# Side-chain substitutions in a minibinder against an Acinetobacter outer membrane protein

The target was an outer membrane protein beta-barrel domain-containing protein from Acinetobacter.

Target sequence: MGHIEINKGEWGIFSDIQYVKTKENKAVLSVPLEVSTKVNLSNLGVYYRAYEQFPEGNGLIIEPTLGVNYTDLEGNLAALGRQISVEKNWLEYFGGTRVRYNSNSPWNLAAQYTYGTEQTQIAQAYLGYRQKILSAPVNFRVGYRYVSQDYKNASFKWDTVQQGPILGIGFGF

Starting binder: DIEIYFYVFFIFNEPLDEEELEKLLEKLLKKFLAGDDEGAEKALQEVMQLQANYRSYTVYPDGTVEVN

Here is the predicted structure of the unmutated complex.
């Protein structure tokens, strides 16, 4: 998955893309079949640095967020030379906040929580380590990500949780 | 300023109920063979729901996931 952000002053924009594909091959009633599920979770948002303990992004920083989240789901079955598929997608607005702590050391902390109008929740927390590699600023991250979705309409339900450890490397320009 | 991050996400869920998966796959296959397209699509949604909630898997950088 990827993340990009651009900021100027106390304002910024960001985008996230998470793509997950699950594939299963099994023989059922002596018929070989392949079933796959694709989940694309993409968002675009803005943040504002509403609190800054020290100038220039030092110390504790609190940044409320607003944006849109797009979810696209695709399921496929292939068997006996035939294929069927299901596709569902929706857009939702989200609000939330991010909290960061930057020290004088290379260690840093970050956390974010968002809640969407179609009940998508995204929570994540990171421990980061800043370093210069070939004179370029790099931030290594280890953390935990939690994504909960509970989407319903008359003909479709999607009630999932995807969570676990996450590793990252970030580049500043 | 611009920042770009690349992540590897290791998704850990409860162990998959293989008996329920096989039951749903049999239901799906039976509707598929009978030509009941609406029933097959509904059964596929149930499989998608199960696969998303109850799997331990590895997410590759291209977004491809292998079920363990």
């Amino acid at each position: 998955m990827g993340h990009i952000e651009i900021n100027k002053g106390e304002w910024g924009i960001f985008s996230d893309i998470q793509y997950v594909k699950t594939k299963e091959n099994k023989a059922v009633l002596s018929v070989p079949l392949e079933v796959s599920t694709k989940v694309n979770l993409s968002n675009l948002g803005v943040y504002y640095r509403a609190y800054e303990q020290f100038p220039e992004g030092n110390g504790l920083i609190i940044e409320p967020t607003l944006g849109v989240n797009y979810t696209d789901l695709e399921g496929n079955l292939a068997a006996l030379g035939r294929q069927i598929s299901v596709e569902k997608n929706w857009l939702e607005y989200f609000g939330g906040t991010r909290v960061r702590y930057n020290s004088n050391s290379p260690w840093n902390l970050a956390a974010q929580y968002t809640y969407g109008t179609e009940q998508t929740q995204i929570a994540q927390a990171y421990l980061g380590y800043r370093q210069k590699i070939l004179s370029a600023p790099v931030n290594f991250r280890v953390g935990y990500r939690y994504v909960s979705q509970d989407y319903k309409n008359a003909s479709f339900k999607w009630d999932t949780v995807q969570q676990g450890p996450i590793l990252g490397i970030g580049f500043g320009f | 300023d611009i920042e770009i991050y690349f992540y590897v996400f290791f998704i850990f869920n409860e162990p998959l109920d293989e008996e329920e998966l096989e039951k749903l796959l049999e239901k799906l296959l039976k509707k598929f063979l009978a030509g009941d397209d609406e029933g097959a699509e509904k059964a596929l949604q149930e499989v998608m729901q199960l696969q998303a909630n109850y799997r331990s898997y590895t997410v590759y950088p291209d977004g491809t996931v292998e079920v363990n």

All structures and outcomes came from computational predictions of the complex, and none was measured.

## Phe9Tyr + Asn13Leu

Phe9Tyr + Asn13Leu left predicted affinity essentially unchanged, so the starting binder remained the reference. The pose moved, however. Phe9, on the binder's first strand, had lain against target Gln18, Arg145 and Ile166, whereas Tyr9 reached target Met1, Tyr126 and Arg141, former partners of binder Tyr7. This suggested that the strand had slipped in register. In the following loop, Leu13 settled against target Gln163.

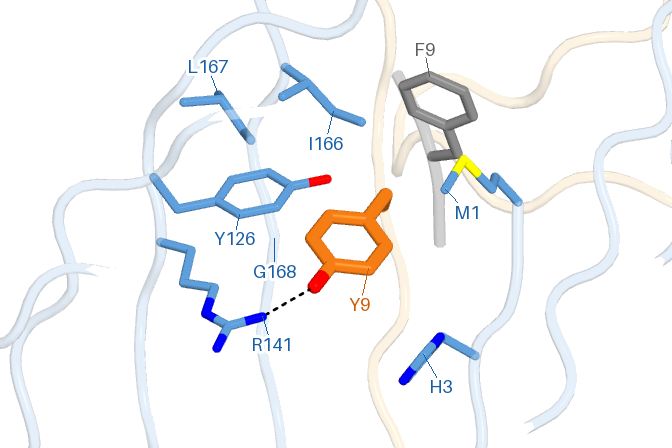
Phe9Tyr near target Met1, Tyr126 and Arg141, with the old binder laid onto the new pose (old side chain gray, new one orange, target residues blue). Throughout, dashed lines are the polar contacts of just the one model drawn; the text follows the consensus of the predictions, so the two can differ.

## Lys30Val + Leu44Phe

Lys30Val + Leu44Phe ranked lower, and the complex could not be modelled reliably. Lys30, in the binder's first helix, had touched target Leu29; Leu44, in the second, had covered target Gly75, Asn76 and Val86. A rigid ring may have fitted this shallow surface poorly, although either substitution could have been responsible.

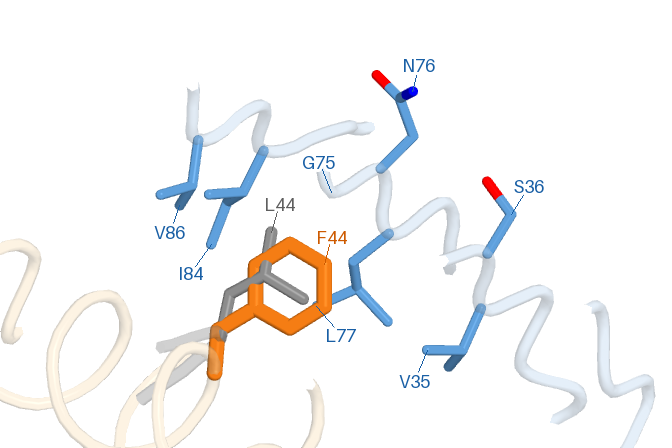
Leu44Phe beside target Gly75, Asn76 and Val86.

## Phe6Ser + Phe9Tyr + Leu29Trp

The modelled interaction weakened with Phe6Ser + Phe9Tyr + Leu29Trp, and no dependable pose emerged. Serine removed a ring that had met target Phe171, while tryptophan added bulk facing target Val28, Leu29, Val31 and Leu33. Tyr9 had been tolerated earlier, though in a shifted pose, so the cause stayed uncertain.

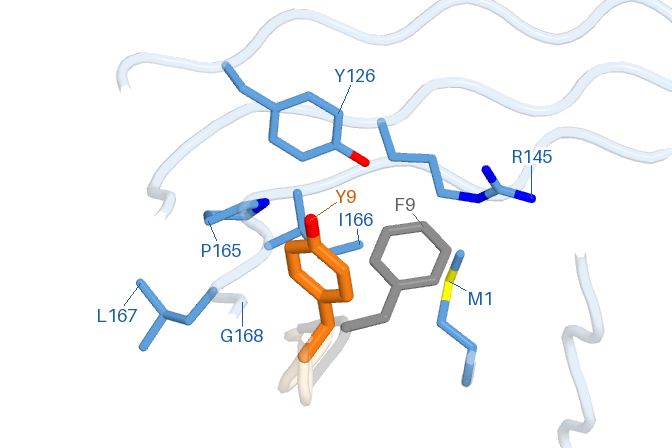
Phe9Tyr near target Tyr126, Arg145 and Ile166, with the variant laid onto the earlier design's pose.

## Ile4Leu + Leu25Val + Phe32Val

Ile4Leu + Leu25Val + Phe32Val ranked level with the reference and was not kept. Binder Leu4 retained its backbone hydrogen bond to target Phe171 but lost target Phe173. In the first helix, Val25 exchanged target Lys26 for Leu33, and Val32 only grazed target Leu77 and Ile84, which the ring had covered. Smaller hydrophobic residues seemed adequate here.

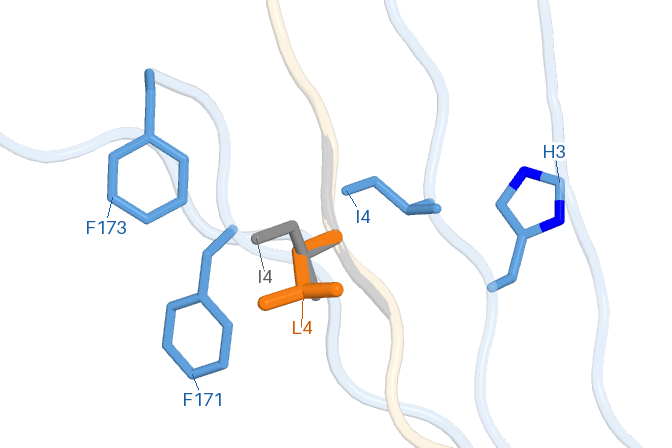
Ile4Leu among target Ile4, Phe171 and Phe173.

## Ile4Tyr + Ala40Tyr + Asn53Val

Ile4Tyr + Ala40Tyr + Asn53Val was computed to be unfavorable, leaving the binder's placement uncertain. The tyrosines may have crowded target Phe173 and Ile84, respectively. Valine also could not reproduce the hydrogen bonds from binder Asn53 to the backbone of target Asp159 and Val161.

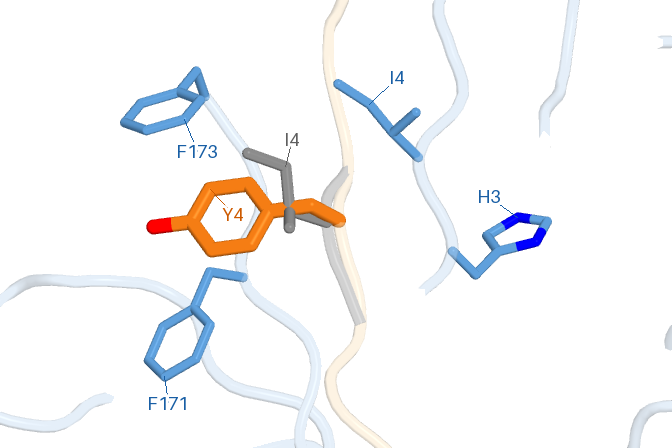
Ile4Tyr facing target Ile4, Phe171 and Phe173.

## Ile2Ala + Glu41Asp

Ile2Ala + Glu41Asp made no appreciable difference to predicted affinity, and the reference stood. Binder Ala2 gave up side-chain contact with target Ile6 and Phe173 but preserved the backbone bond to Phe173, which perhaps mattered more near the strand's end. Binder Asp41 still reached target Val86.

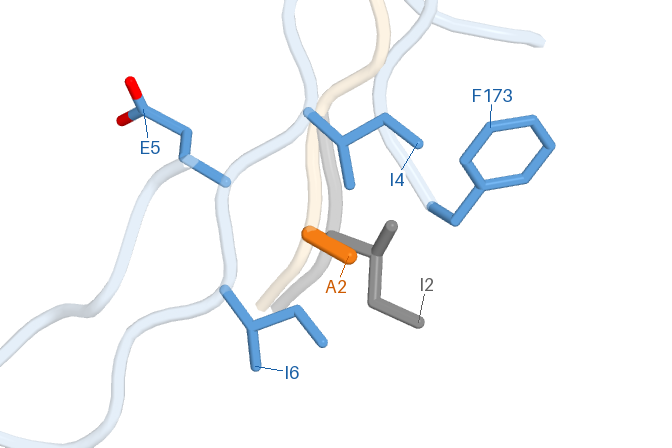
Ile2Ala next to target Ile6 and Phe173.

## Phe9Asn + Leu44Pro

Predicted affinity fell with Phe9Asn + Leu44Pro, and the pose was poorly defined. Asparagine lacked the broad face that binder Phe9 had presented to target Gln18, Arg145 and Ile166. Proline, having no backbone NH, may also have disrupted the binder's second helix.

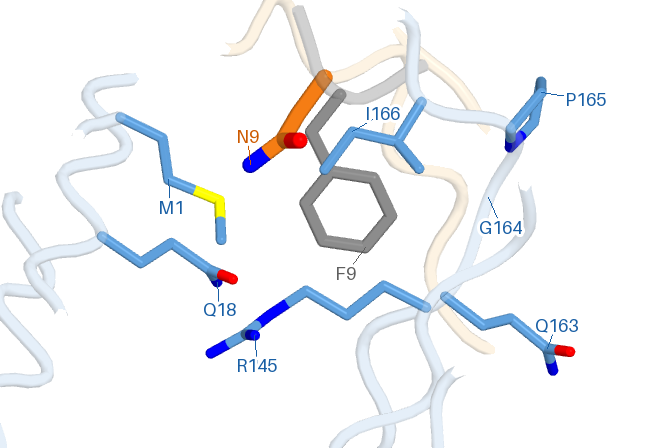
Phe9Asn near target Gln18, Arg145 and Ile166.

## Phe6Pro + Gln49Glu

Phe6Pro + Gln49Glu strengthened the modelled interaction and became the reference. In the second helix, binder Glu49 kept the hydrogen bond to the backbone of target Asp159, met target Trp158 and formed a salt bridge with target Lys157. Binder Pro6 still touched target Phe171, although proline cannot donate a backbone hydrogen bond. The new charge pair was a plausible source of the gain, but was never tested alone.

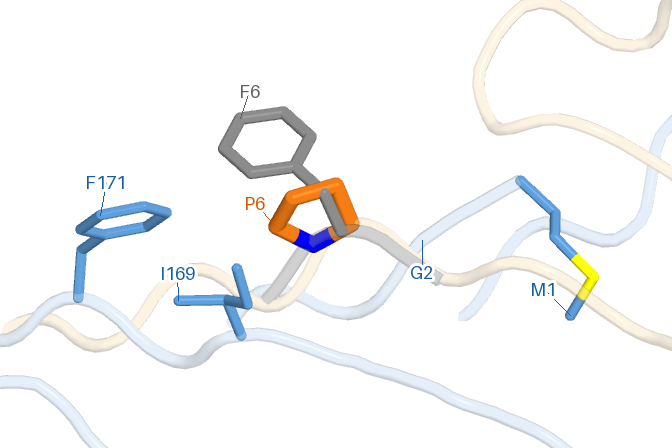
Phe6Pro beside target Ile169 and Phe171.

## Asp1Gln + Leu33Asp

Asp1Gln + Leu33Asp raised predicted affinity, and both substitutions were carried forward. Binder Gln1 made the same backbone bond to target Asn7 as before. Asp33, in the first helix, rested against target Leu80, which leucine had scarcely reached. An acid is no natural partner for leucine, and these contacts did not readily explain the gain.

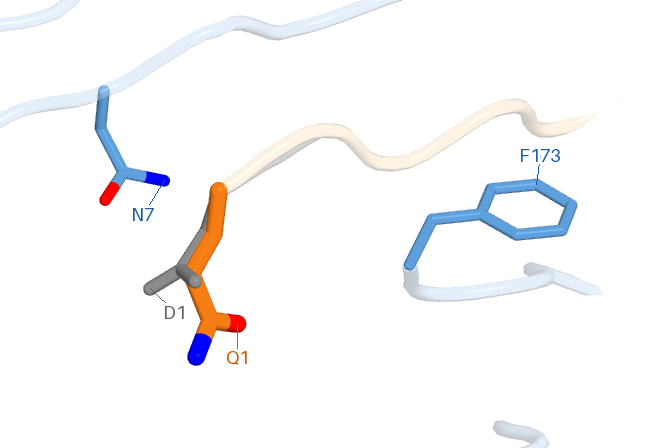
Asp1Gln near target Asn7 and Phe173.

## Glu26Asn + Tyr60Lys

Glu26Asn + Tyr60Lys ranked below the reference. Binder Asn26 kept target Val28 but lost target Leu29, probably because it was shorter. On the binder's second strand, Lys60 found no lasting partner where tyrosine had brushed target Met1.

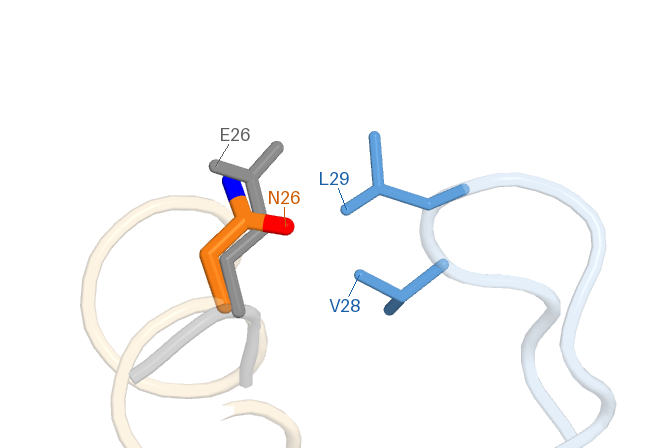
Glu26Asn facing target Val28 and Leu29.

## Val8Ile + Phe12Gln + Gln51Glu

With Val8Ile + Phe12Gln + Gln51Glu the modelled interaction grew stronger, giving a new reference. Binder Ile8 and Gln12 preserved the backbone bonds to target Leu167 and Gln163, and Gln12 still lay against target Pro165. Binder Tyr7 gained contact with target Leu167. Yet Glu51 replaced a hydrogen bond to target Glu24 with a like-charge approach, so the contacts accounted poorly for the result.

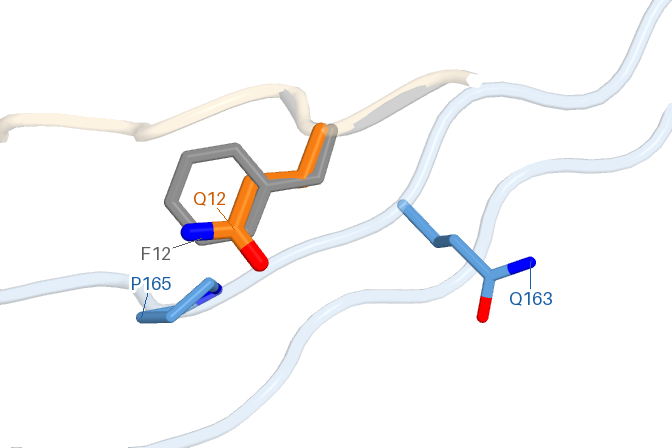
Phe12Gln beside target Gln163 and Pro165.

## Phe10Asn + Leu44Phe

Phe10Asn + Leu44Phe ranked far lower. Binder Asn10 held its backbone bond to target Pro165 but lost target Leu167, presumably uncovering hydrophobic surface. Binder Phe44 added contacts with target Val35 and Leu77, while binder Tyr5 and Tyr7 lost target Asn139 and Tyr126, respectively. Phe44 had now appeared in two unfavorable variants, though never alone.

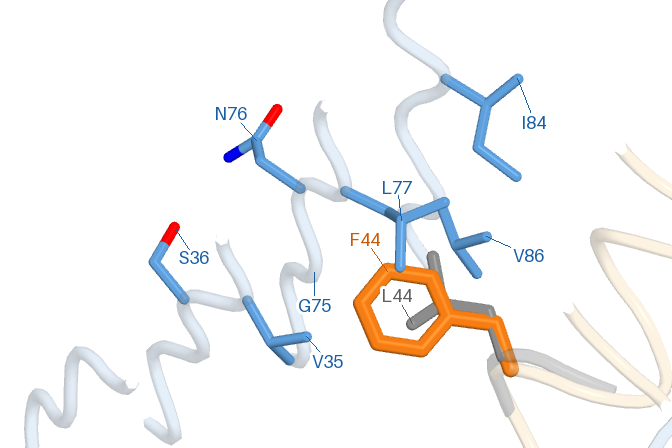
Leu44Phe among target Val35, Gly75, Leu77 and Val86.

## Phe9Met + Gln12Asn + Asn53Asp

Predicted affinity dropped sharply with Phe9Met + Gln12Asn + Asn53Asp. Binder Met9 lost target Gln18 and Gly164, and the shorter Asn12 lost target Pro165. Asp53 no longer bonded to the backbone of target Asp159, consistent with removal of the amide donor. The salt bridge from binder Glu49 to target Lys157 also disappeared.

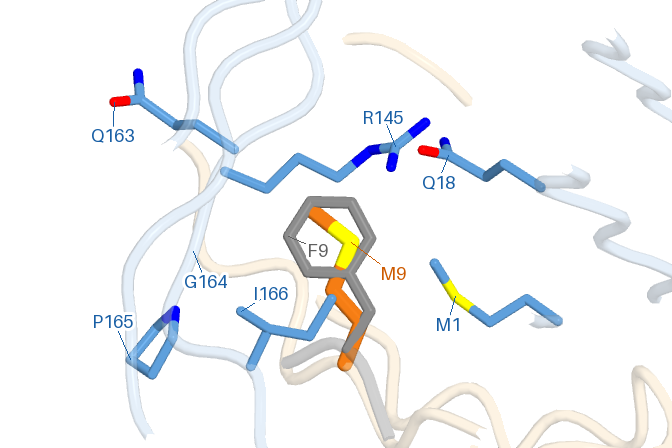
Phe9Met near target Gln18, Arg145 and Ile166.

## Pro6Thr + Val65Ser

Pro6Thr + Val65Ser was computed to be neutral and was not adopted. Binder Thr6 traded contact with target Phe171 for a hydrogen bond to the backbone of target Met1. On the third strand, Ser65 similarly exchanged target Val20 and Thr22 for a bond to the backbone of target Lys21. The polar gains may have offset the lost packing.

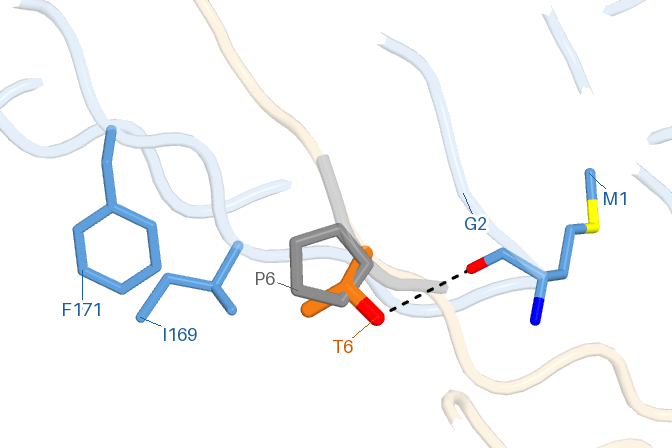
Pro6Thr near target Met1, Ile169 and Phe171.

## Gln1Leu + Ile4Asp

Gln1Leu + Ile4Asp greatly weakened the modelled interaction. Binder Leu1 lost the backbone bond to target Asn7. Binder Asp4 lost the hydrophobic contacts with target Ile4 and Phe173 and the backbone bond to target Phe171, and lay near target Glu5. A charge at this nonpolar site probably loosened the strand pairing.

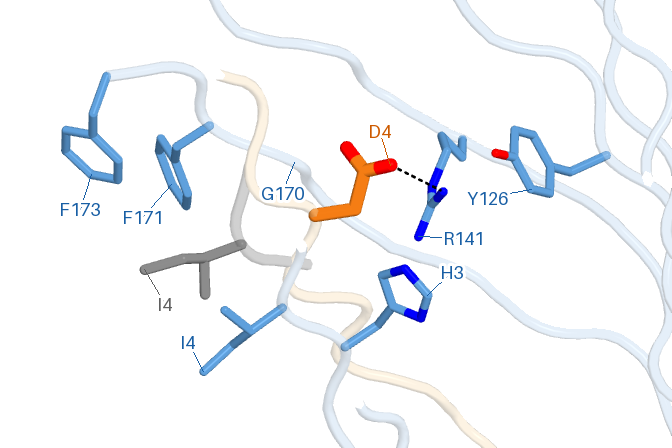
Ile4Asp among target Ile4, Phe171 and Phe173.

## Phe9Leu + Glu49Pro

Phe9Leu + Glu49Pro lowered predicted affinity. Binder Leu9 retained only target Met1 and Gln18, losing Arg145 and Ile166 among others. Binder Pro49 still touched target Trp158 but forfeited the salt bridge to Lys157 and the bond to Asp159, and may have strained its helix.

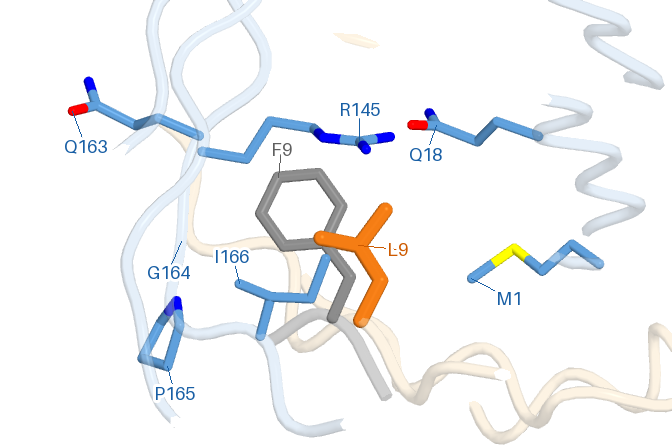
Phe9Leu near target Met1, Gln18 and Arg145.

## Ile11Tyr + Leu29Phe

Ile11Tyr + Leu29Phe was computed to be unfavorable, despite new contacts. Binder Tyr11 hydrogen-bonded to target Gln162, and binder Phe29 extended to target Leu33 and Leu80. However, binder Leu25 lost target Leu33 and binder Glu26 lost target Leu29, suggesting that the ring displaced its neighbors.

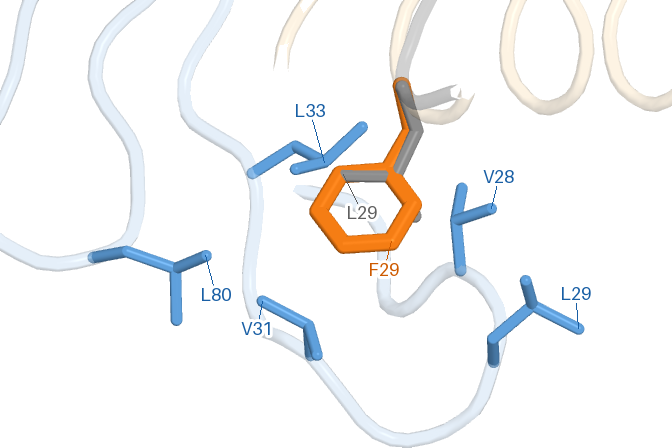
Leu29Phe among target Val28, Leu29, Leu33 and Leu80.

## What the predictions favored

The best design combined Phe6Pro + Gln49Glu, Asp1Gln + Leu33Asp and Val8Ile + Phe12Gln + Gln51Glu. It ranked far above the start, with a confidently predicted interface.

Final binder: QIEIYPYIFFIQNEPLDEEELEKLLEKLLKKFDAGDDEGAEKALQEVMELEANYRSYTVYPDGTVEVN

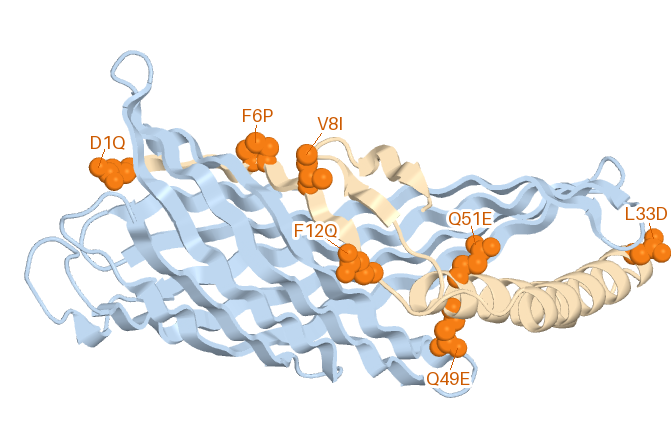
The final complex, with the target pale blue, the binder pale orange and the side chains that differ from the start as orange spheres.

The predictions favored a first binder strand paired through its backbone with target residues 1–7 and 163–173. Along it, they preferred an aliphatic residue at binder position 4 and phenylalanine at 9 and 10, with Tyr5 and Tyr7 hydrogen-bonding to target Asn139 and Arg141. Binder positions 2 and 6 accepted smaller side chains, and position 12 accepted glutamine.

On the binder's helices, the favored pattern was leucine at 29 and 44, glutamate at 49 opposite target Lys157, and asparagine at 53 to bond with the target's backbone. Variants ranked lower when they carried an acid or tyrosine at 4, nonaromatic residues at 9 or 10, rings at 29 or 44, or proline in the second helix. Because substitutions always came in groups, each of these preferences remained an inference.